The target is a bacterial response regulator receiver protein.

Target sequence: MPRVLIIDDSAVERKIIAKVMTTLGYSILEANDGEEGEEKAKSAKPDIIVLDVVMPKKDGYQVCRNLKKMPETANIPVIMITSKNQESDKFWGLKQGAIAYIVKPFNEQDLVAAVTQAMA

Starting nanobody (VHH), numbered sequentially along the chain: EVQLVESGGGVVQPGGSLRLSCAASGFQFGIIQMYWYRQAAGIERELIASIFMGRPPKYVDSVKGRFTISRDNSENTMYLQMNSLRAEDTGLYYCAAKILNLRTLELGLYWGQGTLVTVSS

All structures and changes in binding described here are computed predictions, and none has been measured.

## Round 1: I31L

The substitution I31L moves the branch point of a hydrophobic side chain in the binder's CDR1. The starting design cannot be placed reliably on the target, so I31 has no assignable contacts. The variant is predicted to bind worse than the start. Its placement is also uncertain, leaving the result without a structural explanation, and the start remains the current lead.

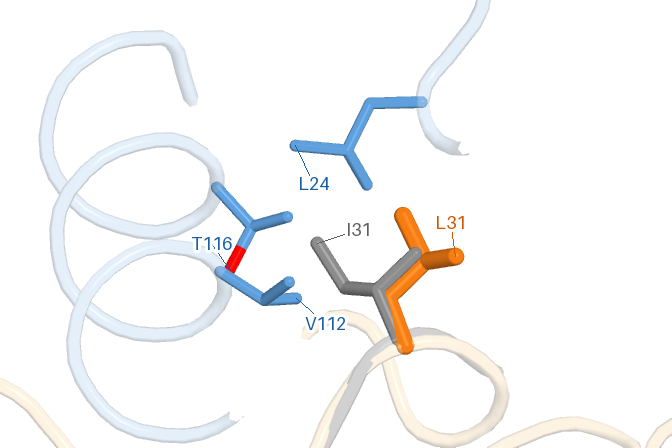
The I31L site near target L24, V112 and T116, with the old side chain in gray, the new one in orange and target residues in blue. These views use one predicted model apiece and draw its polar contacts as dashes; a bond that most other predictions lack is treated as absent in the text.

## Round 2: L100K

In CDR3, L100K replaces a leucine whose contacts are unknown with a flexible, positively charged lysine. This is predicted to weaken binding, and leucine is retained. No dependable complex emerges for the variant. Lysine would be costly to bury in a nonpolar site, but that explanation is conjecture here.

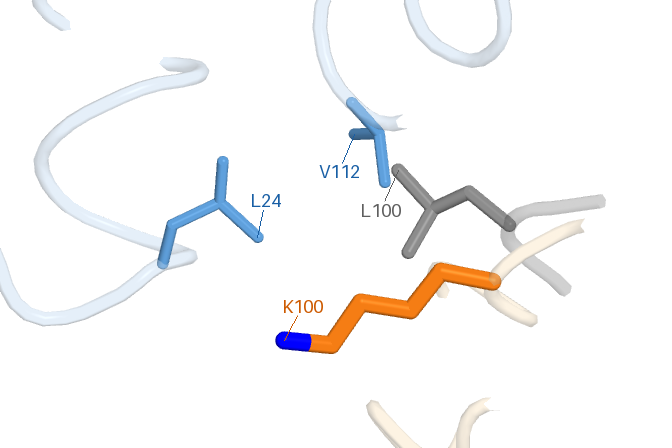
The binder's L100K substitution, shown with target L24 and V112.

## Round 3: I31G

I31G removes the side chain from the binder's I31, which has no defined partner on the target. The glycine variant is predicted to bind worse than the current lead and is set aside. Its binding mode is unresolved. Loss of nonpolar surface or a more flexible CDR1 could contribute.

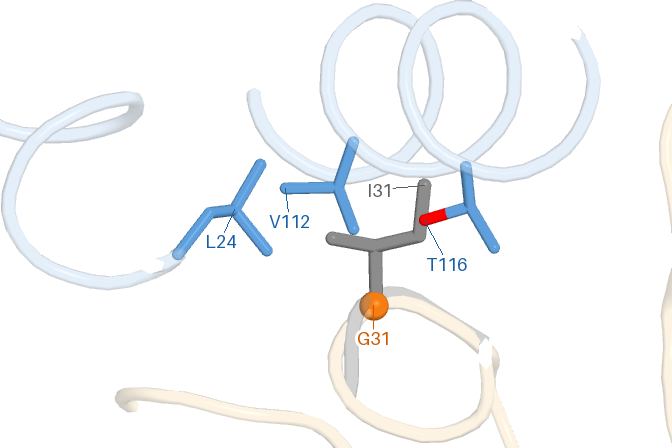
Close-up of I31G with target L24, V112 and T116.

## Round 4: R55K

R55K keeps a positive charge in CDR2 but exchanges a guanidinium group for an amine. What the arginine touches in the starting design is unclear. The exchange is predicted to weaken binding, so arginine stays. The lysine cannot be located on the target either, although the result suggests that charge alone does not capture what this position contributes.

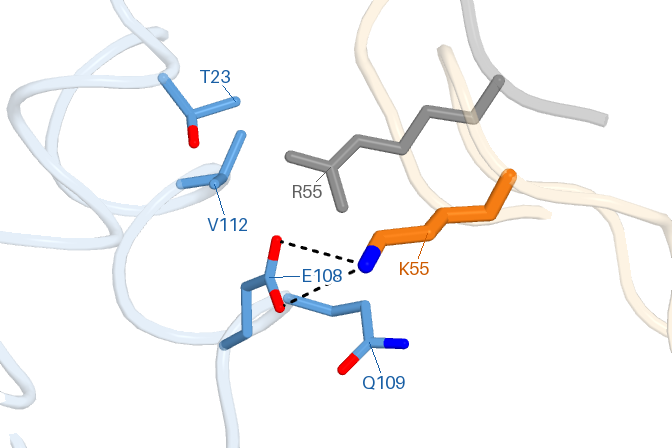
R55K on the binder, alongside target T23, E108, Q109 and V112.

## Round 5: I32L

I32L converts another CDR1 isoleucine, again without assignable contacts, to its isomer. Relative to the current lead, the design is predicted to bind worse, and it is not kept. Its orientation on the target remains doubtful. Because the two side chains are alike in size and polarity, any preference presumably reflects shape or loop conformation.

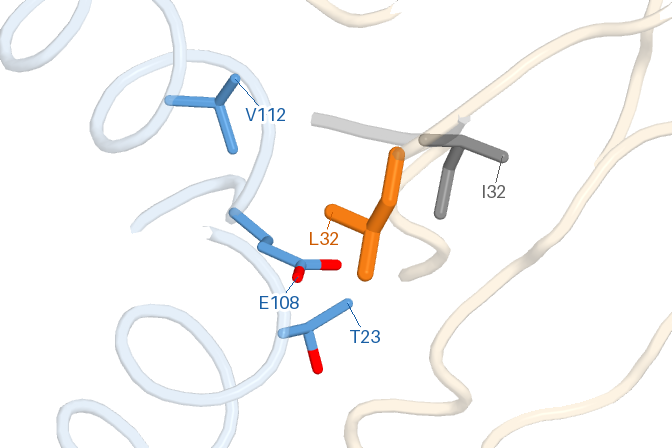
The I32L site, drawn with target T23, E108 and V112.

## Round 6: I31W and F52E

I31W places a bulky indole in CDR1, while F52E replaces an aromatic ring in CDR2 with a carboxylate. Neither original residue has established partners in the starting design. Together the substitutions are predicted to weaken binding, and both are dropped. The variant offers no trustworthy contacts, and the effect cannot be divided between the two changes.

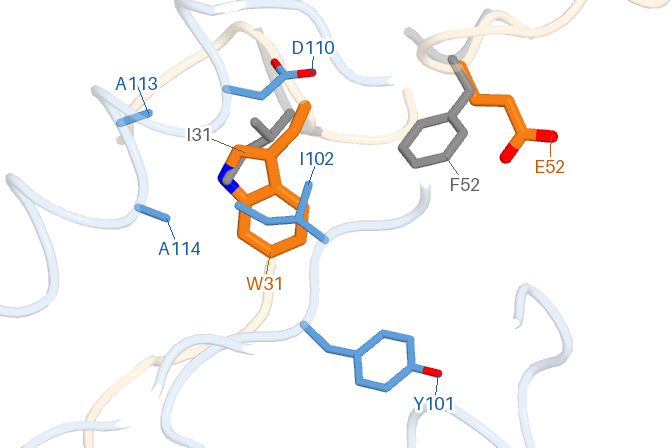
Close-up for I31W and F52E, with target Y101, I102, D110, A113 and A114.

## Round 7: L107V

L107V shortens a CDR3 side chain by one carbon and brings its branch next to the backbone. The leucine's contacts are undetermined. The variant is predicted to bind better and becomes the current lead.

The nanobody now adopts a well-defined position, with its V107 resting against the helical target residues D110 and A113. A compact valine probably lets CDR3 settle close to this helix, where the longer leucine may hold it away.

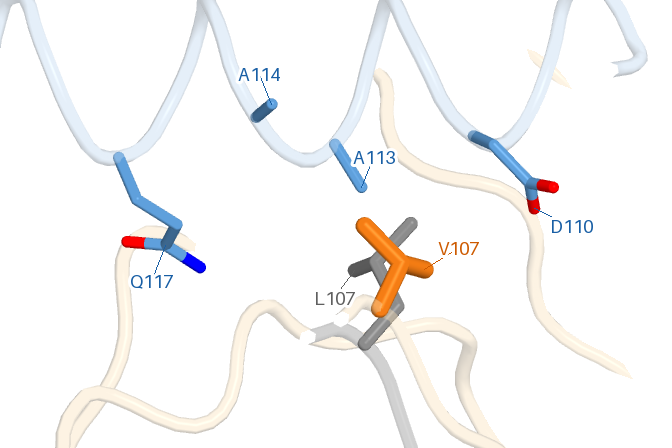
The binder's L107V substitution beside target D110, A113, A114 and Q117.

## Round 8: K98R and L100V

K98R and L100V alter two CDR3 positions at once. In the current lead, binder K98 forms a hydrogen bond to target N107 and a salt bridge with target D110, and binder L100 lies against target A100 and Q117. The pair is predicted to strengthen binding, and both substitutions are carried forward with L107V.

Binder R98 keeps the salt bridge but not the hydrogen bond. Binder V100 retains the leucine's partners and adds target A114, while elsewhere binder Q28 loses contact with target A120. Valine may fit more closely between the target's strand and helix, and arginine may pair well with the carboxylate, but this round does not separate their contributions.

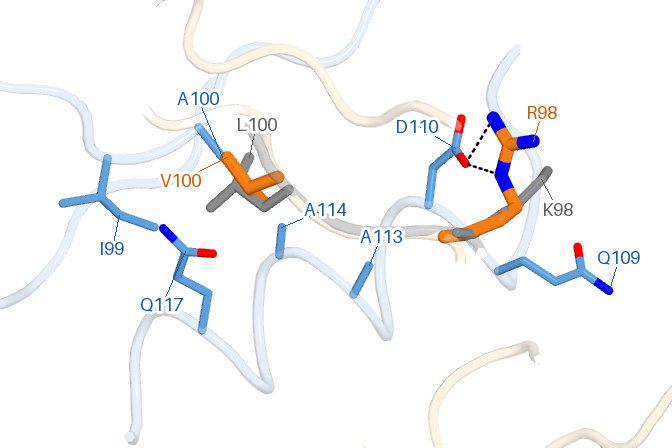
K98R and L100V, shown with target I99, A100, Q109, D110, A113, A114 and Q117.

## Round 9: V100A

V100A trims to a methyl group the CDR3 valine that touches target A100, A114 and Q117. The resulting design is predicted to bind much worse, and valine is retained.

The alanine reaches only target Q117. Nearby, binder E106 no longer packs against target K90, and binder V107 loses target A113. Alanine is probably too small to fill the space between strand and helix, and the neighboring losses suggest that the valine also helps to seat the rest of the loop.

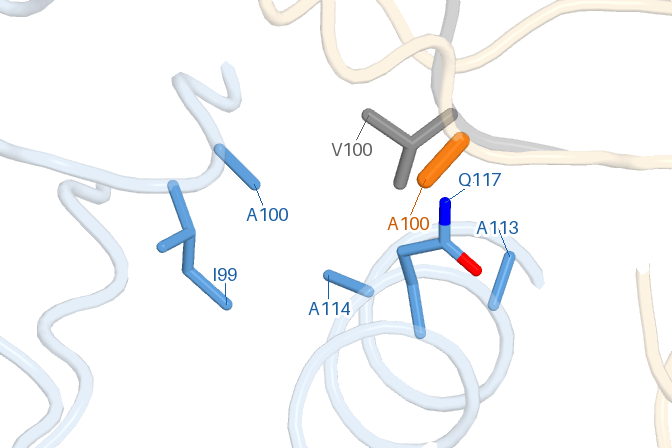
The binder's V100A site among target I99, A100, A113, A114 and Q117.

## Round 10: R98H

R98H puts histidine in place of the CDR3 arginine that forms a salt bridge with target D110. The substitution is predicted to weaken binding sharply and is not adopted. The variant has no reliable bound arrangement. Histidine is shorter and mostly uncharged at neutral pH, so it probably cannot maintain the ion pair that both lysine and arginine make here.

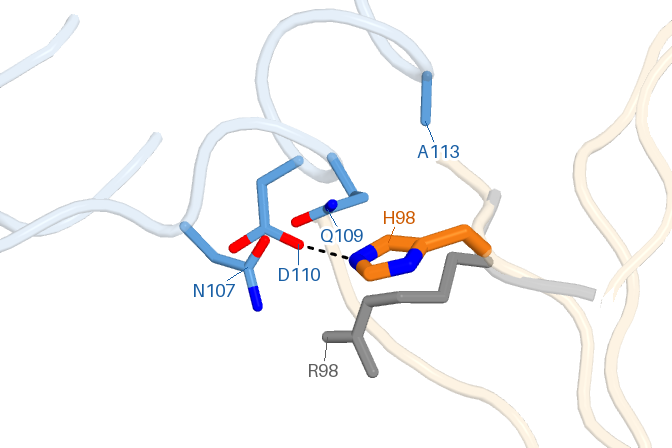
Close-up of R98H with target N107, Q109, D110 and A113.

## Round 11: M53I

In CDR2, M53I exchanges a flexible methionine, which touches target T23, for a β-branched isoleucine. This variant is predicted to bind far worse, leaving the current lead in place. Its position on the target is too uncertain for contacts to explain the result. Branching near the backbone might disturb the conformation of CDR2.

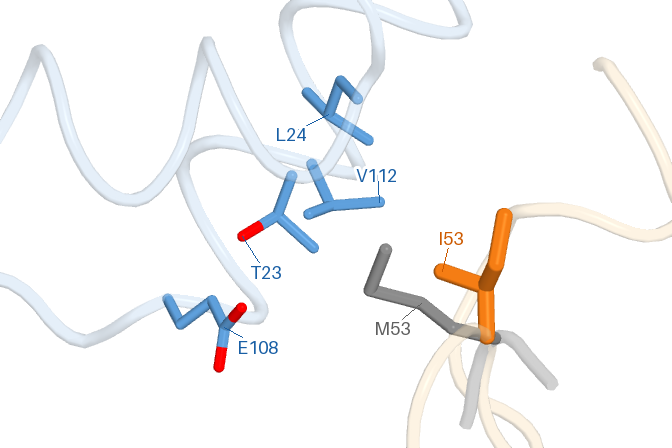
M53I on the binder, drawn with target T23, L24, E108 and V112.

## Round 12: V107L

V107L restores the original leucine at the CDR3 position where valine contacts target D110 and A113. The reversal is predicted to weaken binding greatly, so valine stays. With leucine, the complex is once more poorly defined. This agrees with round 7 and suggests that the longer side chain fits badly against the helix even when the binder carries R98 and V100.

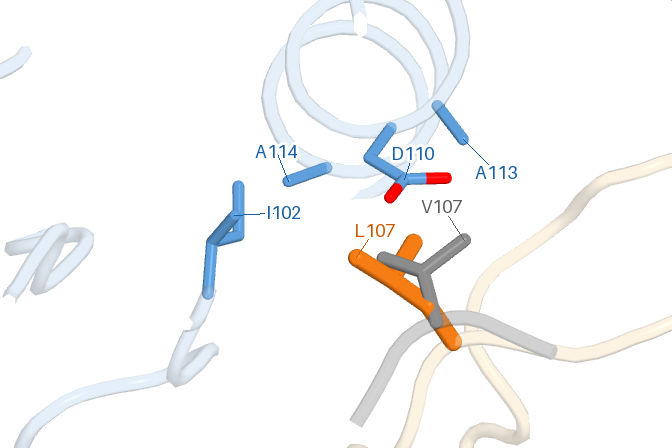
The V107L site beside target I102, D110, A113 and A114.

## Round 13: L102I

L102I changes the branching of a CDR3 leucine that only grazes target Q117. Predicted binding is essentially unchanged, and the current lead keeps leucine. Isoleucine makes the same marginal contact, which suggests a position at the edge of the interface with room for either shape.

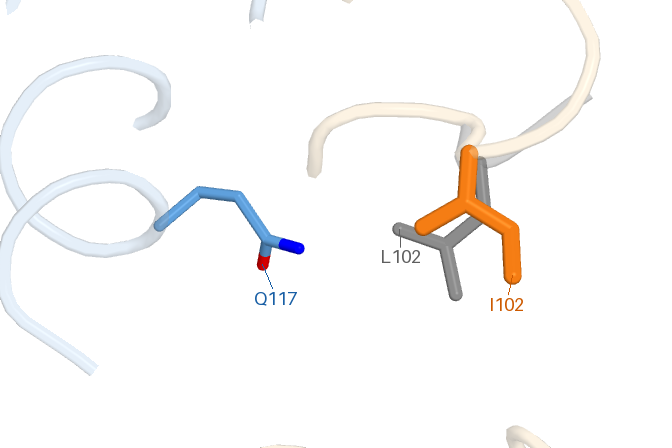
The binder's L102I substitution next to target Q117.

## Round 14: F52L and E106D

F52L removes an aromatic ring from CDR2, and E106D shortens an acidic side chain in CDR3. Binder F52 lies across target E108, Q109 and V112. Binder E106 packs against target K90 and forms a salt bridge with it, while sitting near the like-charged target E87. The double variant is predicted to bind much worse and is discarded.

No new contacts can be assigned with confidence. Leucine may cover the helix less fully than phenylalanine, and aspartate may fall short of the lysine. Either change, or both, could be responsible.

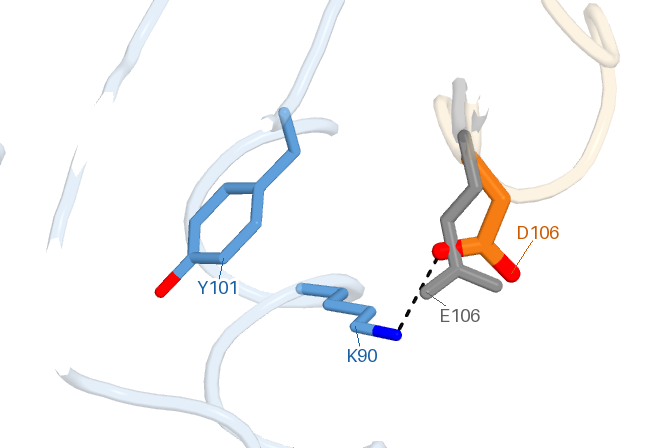
Close-up of E106D with target K90 and Y101.

## Round 15: R98E and V100F

R98E reverses the charge of the CDR3 residue paired with target D110, and V100F enlarges the valine lodged against target A100, A114 and Q117. The combination is predicted to weaken binding severely, and neither substitution is kept.

The variant cannot be positioned reliably. Repulsion between glutamate and target D110 is plausible, as is crowding by a phenyl ring at a site that accommodates valine, but the two effects are not isolated.

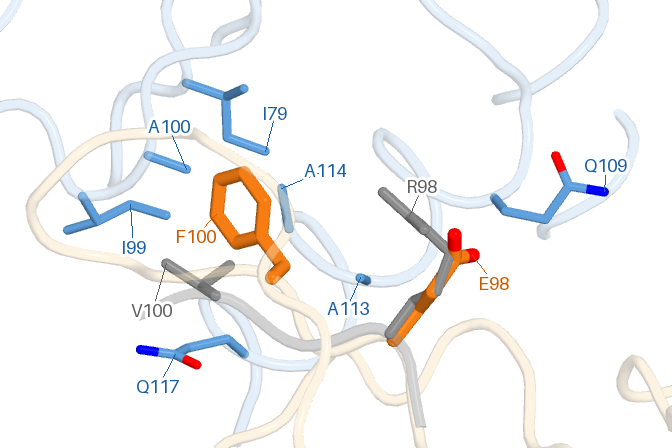
R98E and V100F, drawn with target I79, I99, A100, Q109, A113, A114 and Q117.

## Round 16: R55M

R55M replaces the CDR2 arginine, which forms a salt bridge with target E108 in the current lead, with an uncharged methionine. The design is predicted to bind far worse, and arginine is retained.

Methionine only brushes target T23, and the nanobody shifts on the target. Binder I31 and I32 leave target V112 and T116, respectively, and both meet target Q117. Binder Q33 trades its hydrogen bond to target Q109 for one to that residue's backbone. The salt bridge thus appears to help hold the binder in register along the helix.

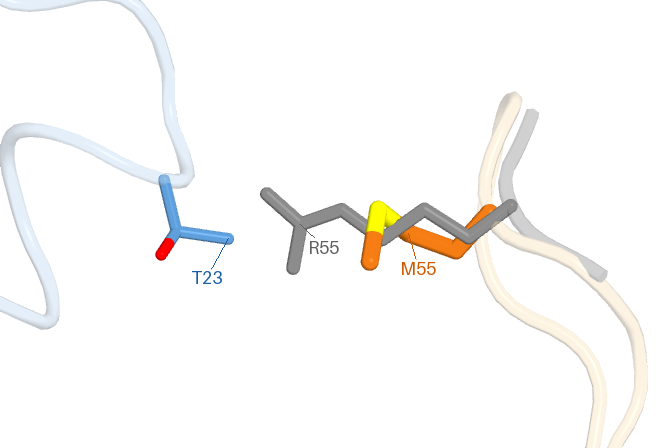
The binder's R55M site with target T23.

## Round 17: I32Y

I32Y introduces a phenolic ring in CDR1, where isoleucine rests on target T116. This is predicted to weaken binding substantially, and the current lead stands. The tyrosine has no dependable placement and may be too bulky for the site. Taken with I32L in the starting design, the result suggests a preference for the compact, β-branched shape of isoleucine.

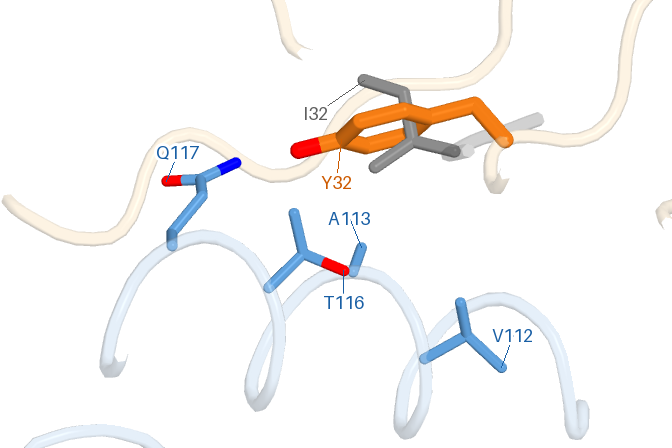
I32Y on the binder, alongside target V112, A113, T116 and Q117.

## Round 18: L105I

L105I alters the branching of a CDR3 leucine that contacts a hydrophobic patch formed by target L94, A98, I99 and A100. Its backbone also makes a hydrogen bond with the backbone of target Y101, in a strand. The variant is predicted to bind better and becomes the current lead.

Binder I105 preserves these interactions and also packs against target Y101. Elsewhere, binder M53 loses contact with target T23, and binder V107 with target A113. The added packing may account for the gain, and isoleucine's preference for an extended backbone may support the pairing with the strand.

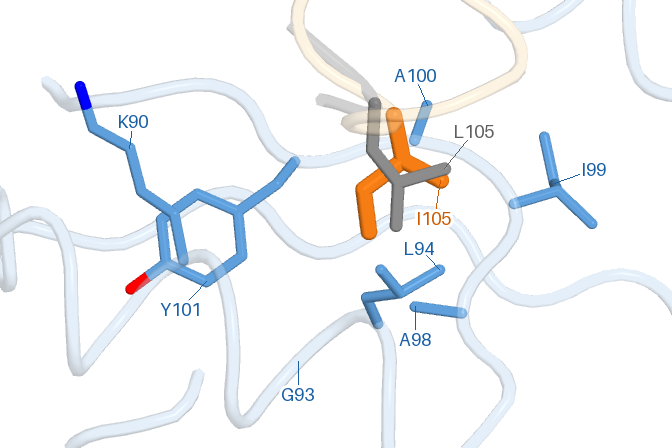
Close-up of L105I with target K90, G93, L94, A98, I99, A100 and Y101.

## Final design

The best design in the series is that of round 18. It carries K98R, L100V, L105I and L107V and is predicted to bind far better than the start.

Final sequence: EVQLVESGGGVVQPGGSLRLSCAASGFQFGIIQMYWYRQAAGIERELIASIFMGRPPKYVDSVKGRFTISRDNSENTMYLQMNSLRAEDTGLYYCAARIVNLRTIEVGLYWGQGTLVTVSS

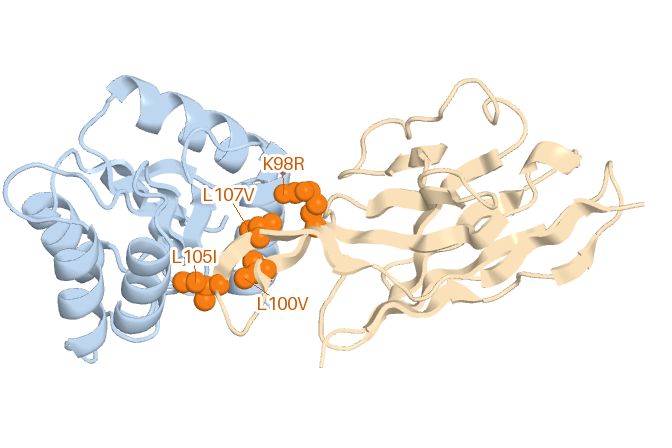
The whole final complex, with the target in pale blue, the binder in pale orange and the side chains that differ from the start as orange spheres.

## What the predictions favor

The predictions favor a binder that covers the target's helical surface from E108 to Q117 and extends CDR3 onto the neighboring strand. In CDR3, β-branched hydrophobic residues carry much of the packing. Binder V100 sits between target A100, A114 and Q117, and binder V107 lies against target D110. Binder I105 covers the patch around target L94 and I99 while pairing its backbone with target Y101. The binder's position 102, beside target Q117, accepts leucine or isoleucine.

Complementary charges flank this packing. Binder R98 and R55 pair with target D110 and E108, respectively, and long, positive side chains are favored at both. Binder E106 pairs with target K90. Along the helix, binder I31 and I32 meet target V112 and T116, and binder Q33 and F52 both contact target Q109. The case for an aromatic ring at binder position 52 and glutamate at 106 is less direct, because each is changed only alongside another residue.

The predictions argue against removing the positive charge at binder position 55 or 98, shrinking 100 to alanine, lengthening 107 to leucine, or placing tyrosine at 32 or isoleucine at 53. In the starting design, they also disfavor leucine or glycine at 31, leucine at 32, and lysine at 55 or 100. At the nonpolar sites, side-chain length and branching appear to matter even between residues of nearly identical chemistry.